The starting design is a 65-residue helical minibinder directed at a methyltransferase small domain-containing protein.

Target sequence: MIKSDVIESISLMKPQGNRLELPSDIKFENYAQVKNALIKAGGKYKRCGFEFTSDAAEMQQRLTSGEVVNDAKKYQYFPTPTPLAKRMVEMANIRASDYCLEPSAGQGSIAAIIRKKSEKLTCIELSHENVKVLKSLGIESLHDDFLKFNCDQRFDKIVANPPFAKNQDIDHVRHMYSLLNDGGRIVTVMSKSWVFGNQKKQVNFRQWLNSTGAKIEELGSGEFKESGTNVSSMLVTIDKTA

Starting design: SEPGNRLIRFFINGTPEQLQAFADRYLDGDGEPIPELRRFWAEHLPDFDIEQFAQAMRNKLRAAQ

The binder's first helix lies across target W194, V195, F196 and R206 and hydrogen-bonds to the backbone of target I216 and E218. Binder L7, F11, F48, Q52, F53 and A56 surround target F196, while binder D49 reaches target Y31, K35 and Y45. All structures and effects described here come from computation, and none is measured.

Trial 1 makes the substitution F11Y in the first helix, where the phenylalanine rests against target V195, F196 and R206. The variant is a better predicted binder and becomes the working design. The tyrosine keeps F196 and R206 but loses V195. Elsewhere, binder W41 meets target F196 and binder D47 pairs with target K192, while a few first-helix contacts lapse. The gain may reflect this resettling more than the hydroxyl itself.

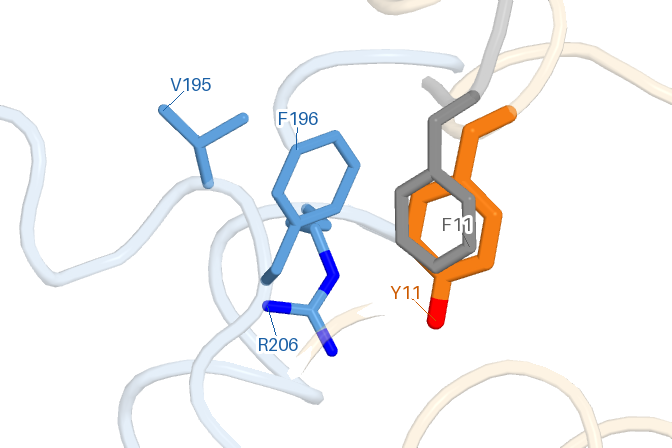
F11Y beside target V195, F196 and R206, with the old side chain gray, the new one orange and target residues blue. Throughout, dashed lines are the polar contacts of just the one model drawn; a bond that most other predictions lack is treated as absent in the text.

Trial 2 combines N5R+I12N+D49M. Binder N5 hydrogen-bonds to the backbone of target E218, I12 lies against target W194 and N210, and D49 engages target Y31, K35 and Y45. The set is predicted to destabilize the complex severely, and no reliable placement emerges. Lost polar bonds or lost hydrophobic surface could be responsible, but this trial cannot separate them.

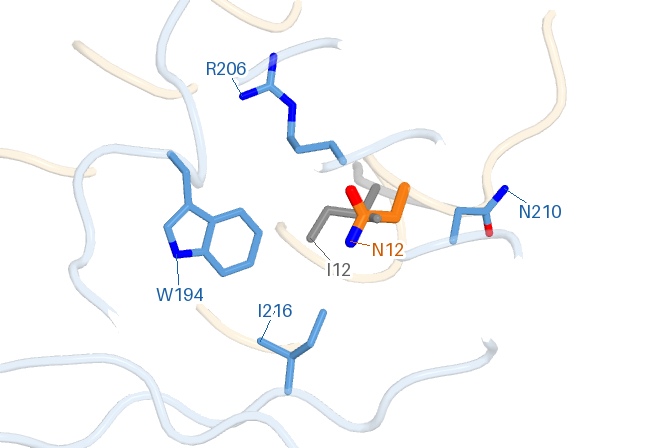
I12N, overlaid on the working design's pose, with target W194, R206, N210 and I216.

Trial 3 introduces L7E at a first-helix leucine that only grazes target F196. Predicted binding diminishes sharply, leaving the binder's position uncertain. So light a contact does not explain the loss, although a charge may be poorly tolerated beside the hydrophobic face of this helix.

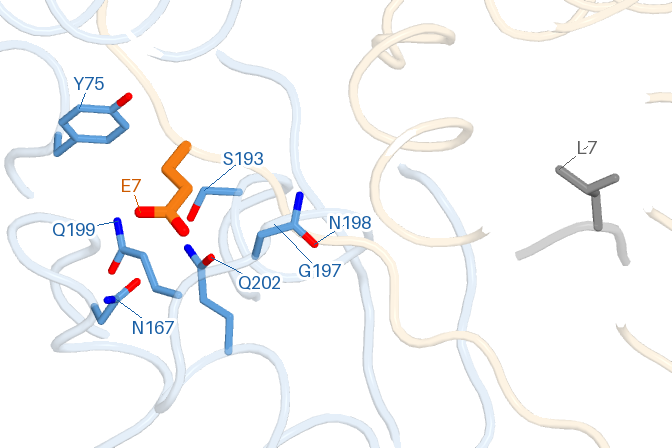
L7E, overlaid on the working design's pose, with target residues including S193, G197, N198 and Q199.

Trial 4 tests E32I, replacing a loop glutamate that forms a salt bridge with target K27. The result is a far poorer predicted binder with no well-defined docking. Isoleucine cannot pair with lysine, which suggests that this charge pair helps position the binder.

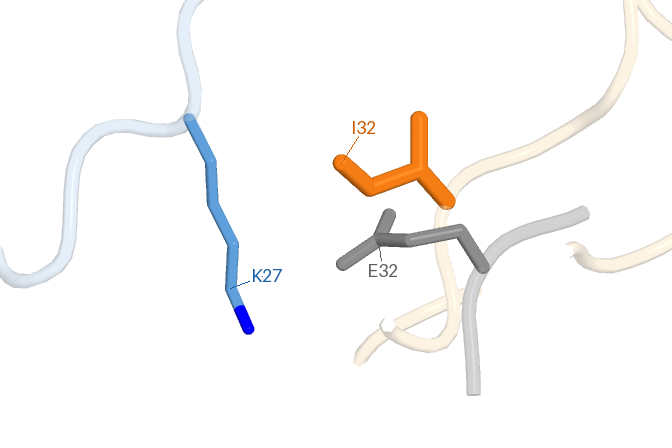
E32I with target K27.

In trial 5, Q55M alters a fourth-helix glutamine that brushes target N198. The substitution is predicted to destabilize the complex greatly, and the binding arrangement becomes unreliable. A polar side chain may suit the neighboring asparagine better, but the contact is too faint to account for the size of the effect.

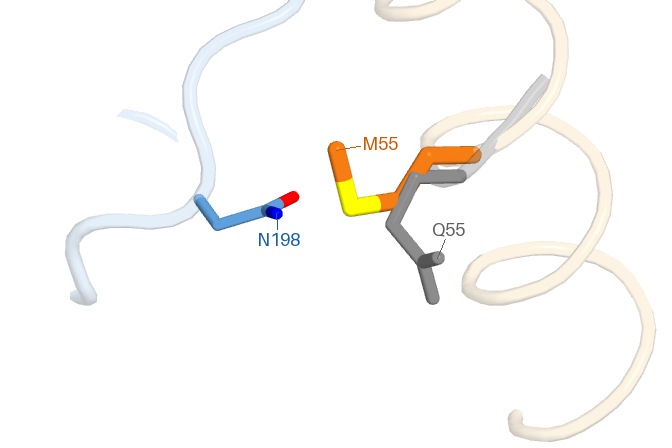
Q55M with target N198.

Trial 6 applies D49M alone. This loop aspartate hydrogen-bonds to target Y31, forms a salt bridge with target K35 and lies against target Y45. The variant is a much poorer predicted binder and cannot be placed with confidence. Methionine offers neither the charge nor a good hydrogen-bond acceptor, the likely cause. This substitution could suffice to explain trial 2, so the effects of N5R and I12N remain unknown.

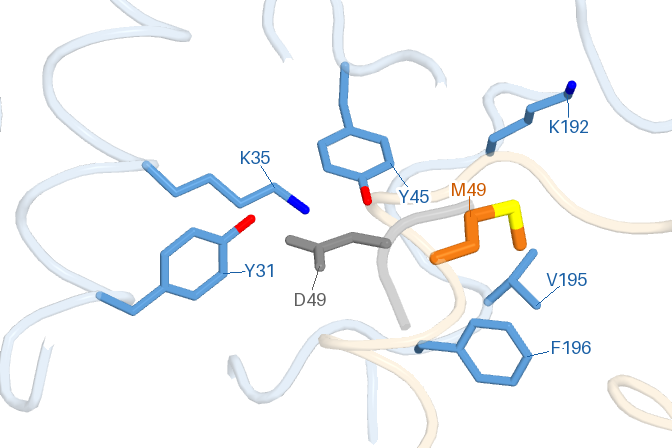
D49M, overlaid on the working design's pose, with target Y31, K35, Y45, K192, V195 and F196.

Trial 7 makes F48L in the same loop, where the ring spans target K192, V195, F196, E218 and M234. The change is predicted to diminish binding greatly. Leucine retains only K192 and F196, so it appears too small to fill the hollow that the ring occupies.

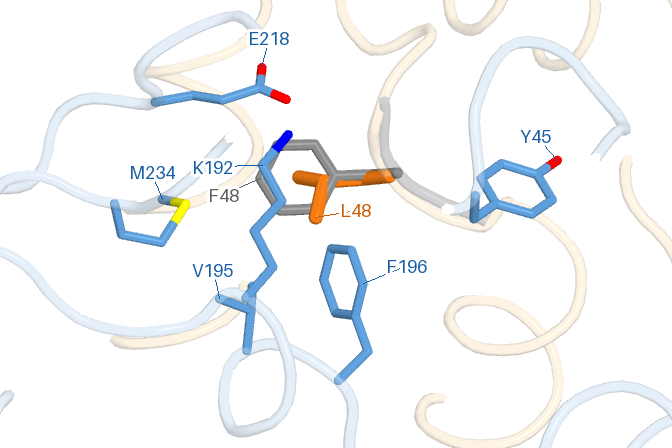
F48L with target Y45, K192, V195, F196, E218 and M234.

Trial 8 introduces N13F in the first helix, at an asparagine in marginal contact with target N210. It is predicted to boost binding and is carried into the working design. The new ring covers target N210, G213, A214 and I216, and binder I12 trades its packing against N210 for a backbone hydrogen bond. Glycine and alanine leave an open surface that a broad, flat side chain can cover, which probably explains the gain.

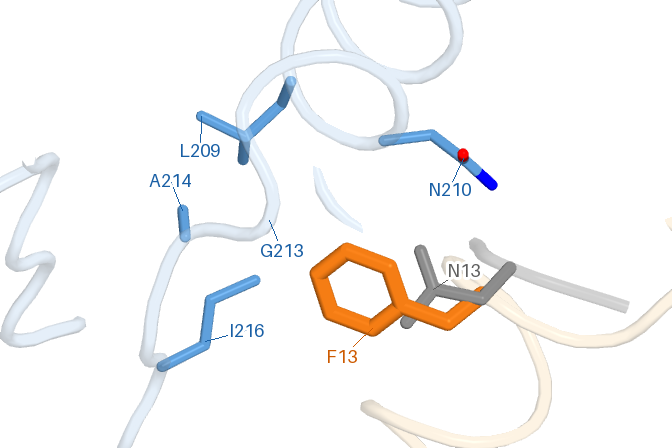
N13F with target L209, N210, G213, A214 and I216.

Trial 9 combines Y11F+A23Y+Q52E. Binder Y11 touches target F196 and R206, and A23 in the second helix has no persistent contact. Q52 in the fourth helix hydrogen-bonds to target K35 and lies against target F196 and G197. Predicted binding is essentially unchanged, and the working design stands. F11 keeps the tyrosine's partners, Y23 stays clear of the target, and E52 gains a salt bridge with K35 and a backbone hydrogen bond with target N198. Binder N59 loses its bond to N198, so gains and losses may cancel.

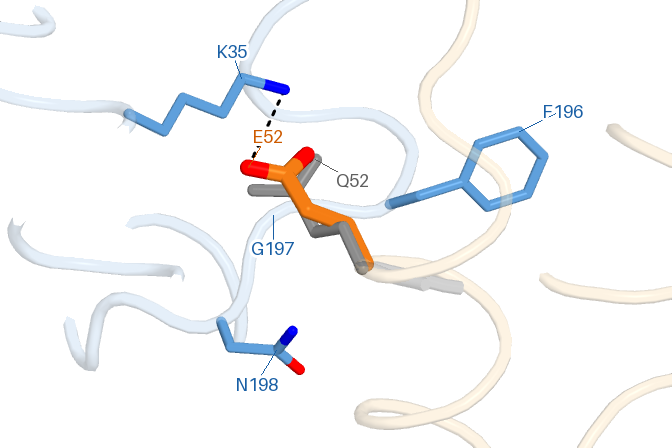
Q52E, from the combined variant, with target K35, F196, G197 and N198.

Trial 10 isolates Q52E, again replacing the glutamine that contacts target K35, F196 and G197. The complex is predicted to be about as stable as before, and the substitution is not kept. The K35 salt bridge and N198 backbone bond reappear, and the F196 contact persists. Glutamine already engages the lysine, so adding a charge seems to exchange one adequate polar contact for another.

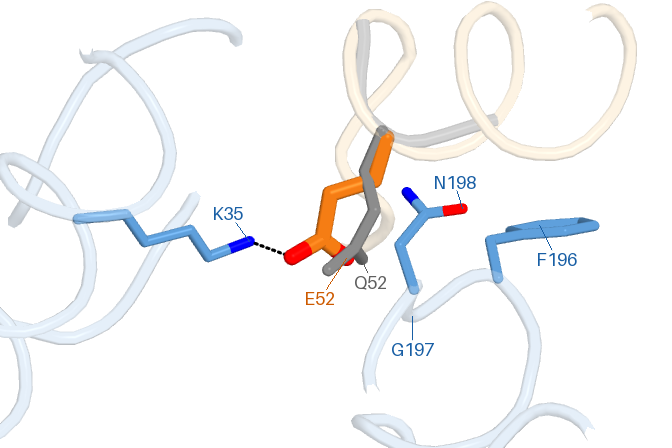
Q52E alone with target K35, F196, G197 and N198.

Trial 11 tests A42G+F48Y+F53S. Binder A42 in the third helix skims target R47, F48 fills the hollow between target K192, V195, F196, E218 and M234, and F53 in the fourth helix presses on target F196. Together they are predicted to destabilize the complex severely, with no dependable binding geometry. Glycine may loosen the helix, tyrosine may bury a hydroxyl, and serine removes a ring beside F196, but no single cause can be assigned.

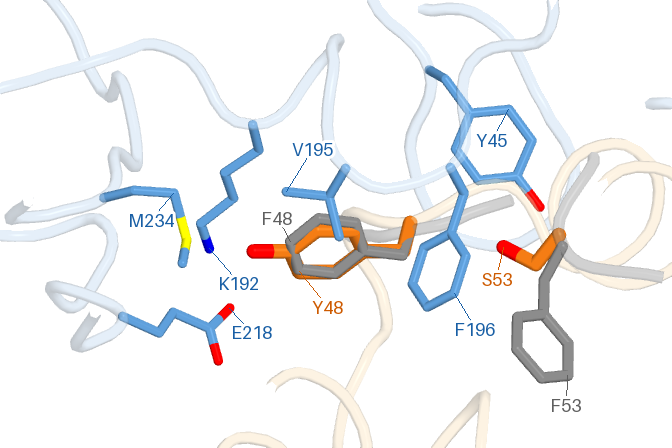
F48Y and F53S with target Y45, K192, V195, F196, E218 and M234.

Trial 12 makes L7M+R9M+F53Y. Binder L7 lightly touches target F196, F53 rests on that same ring, and R9 hydrogen-bonds to the backbone of target I216. The variant is a poorer predicted binder. M7 has no lasting target contact, Y53 still meets F196, and M9 leans on I216 without the hydrogen bond. Losing that bond is a plausible cause, though the other substitutions may contribute.

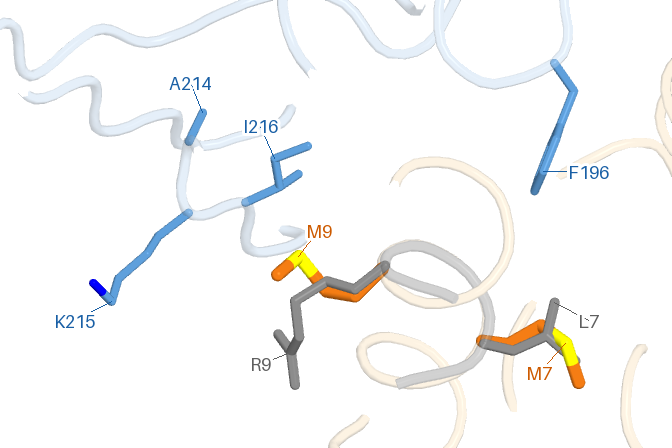
R9M and L7M with target F196, A214, K215 and I216.

Trial 13 introduces R58K at a fourth-helix position without a regular target partner. Predicted binding stays about level, and the arginine is retained. The lysine also remains away from the target, consistent with a neutral exchange of positive side chains.

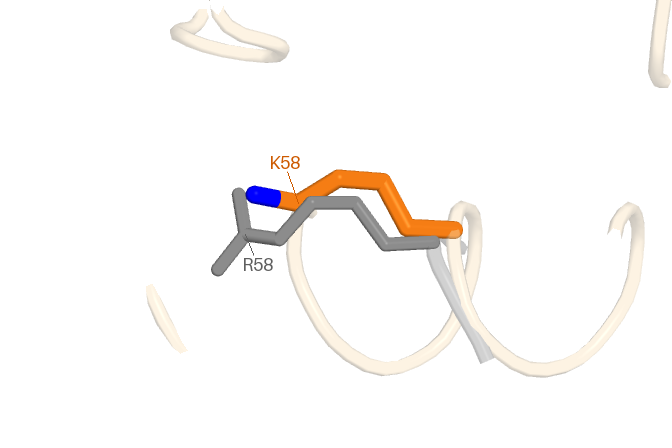
R58K, with no target residue close enough to be drawn.

Trial 14 makes H44Y in the third helix, where the histidine just reaches target E218. The variant is a comparable predicted binder and is not adopted. Tyrosine makes the same glancing contact, so the larger ring apparently finds nothing more to cover.

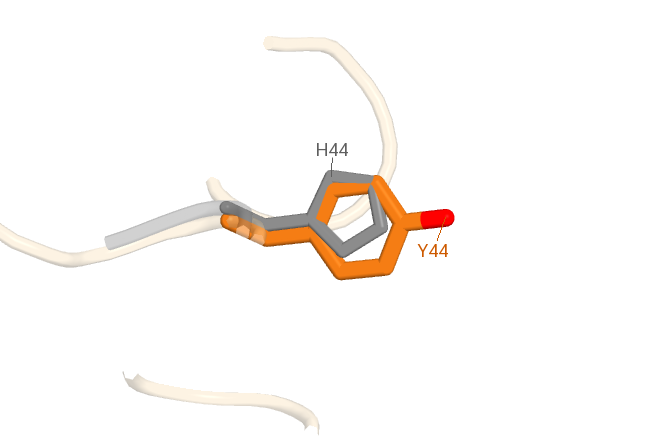
H44Y, with no target residue close enough to be drawn.

Trial 15 applies F13L to the ring lying over target N210, G213, A214 and I216. The substitution is predicted to diminish binding sharply. Leucine reaches only N210, much as the original asparagine did. Hydrophobicity alone therefore seems insufficient here, and the breadth of the ring probably matters.

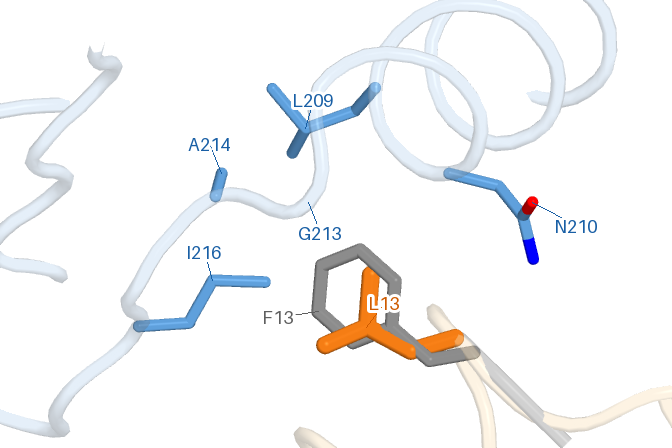
F13L with target L209, N210, G213, A214 and I216.

Trial 16 combines Y11F+P16G+L27F. Binder Y11 contacts target F196 and R206, whereas P16 in the second helix and L27 in a loop have no sustained target contact. The set is predicted to stabilize the complex and is kept. F11 has the same partners as the tyrosine, and neither G16 nor F27 engages the target. Elsewhere, binder I8 gains target F196, and binder Q52 and A56 form backbone hydrogen bonds with target N198. A small adjustment of the binder's fold could explain this, but no substitution can be credited individually.

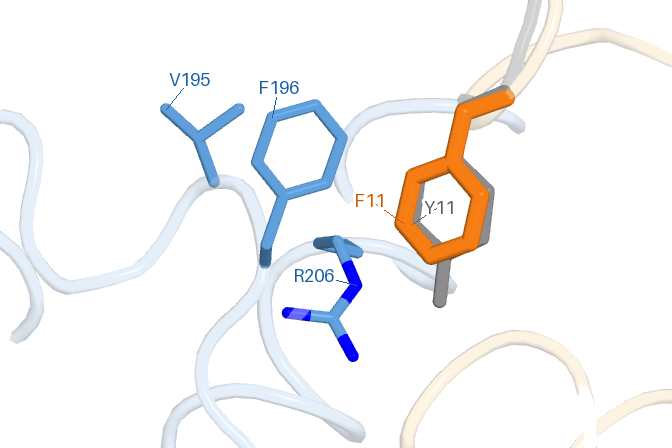
Y11F with target V195, F196 and R206.

The variant from trial 16 is the best overall and a far better predicted binder than the starting design, with a confidently modelled interface. Position 11 has returned to phenylalanine, so the net change is N13F+P16G+L27F.

Final design: SEPGNRLIRFFIFGTGEQLQAFADRYFDGDGEPIPELRRFWAEHLPDFDIEQFAQAMRNKLRAAQ

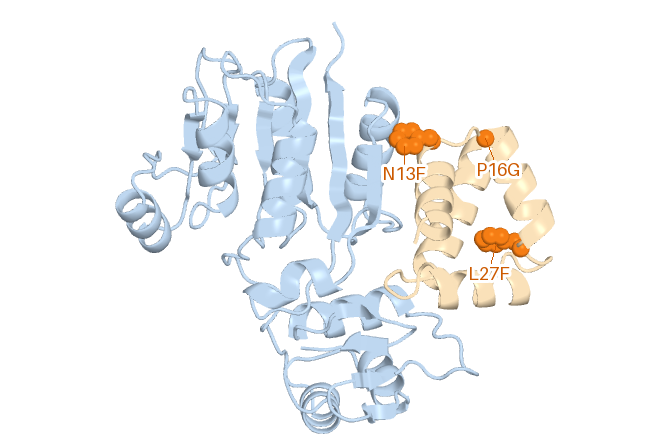
The final complex, with the target pale blue, the binder pale orange and side chains that differ from the start as orange spheres.

Against this target, the predictions favor a hydrophobic cluster around target F196, supplied by binder I8, F11, W41, F48 and F53. Phenylalanine is preferred at binder position 48, where it reaches target V195 and M234, and at position 13, where it covers the surface around target G213, A214 and I216. Leucine is a poor replacement at both, while position 11 accepts phenylalanine or tyrosine.

Around this cluster, the predictions favor acidic side chains at binder positions 32 and 49, facing target K27 and the target Y31/K35 pair, and either glutamine or glutamate at position 52. Binder N5 and R9 hydrogen-bond to the target backbone at E218 and I216, although neither is tested alone. Changes to avoid are nonpolar replacements for binder E32, D49 or Q55 and a negative charge at position 7. The results at positions 7 and 55 show that even a residue with little visible contact can matter greatly to predicted binding.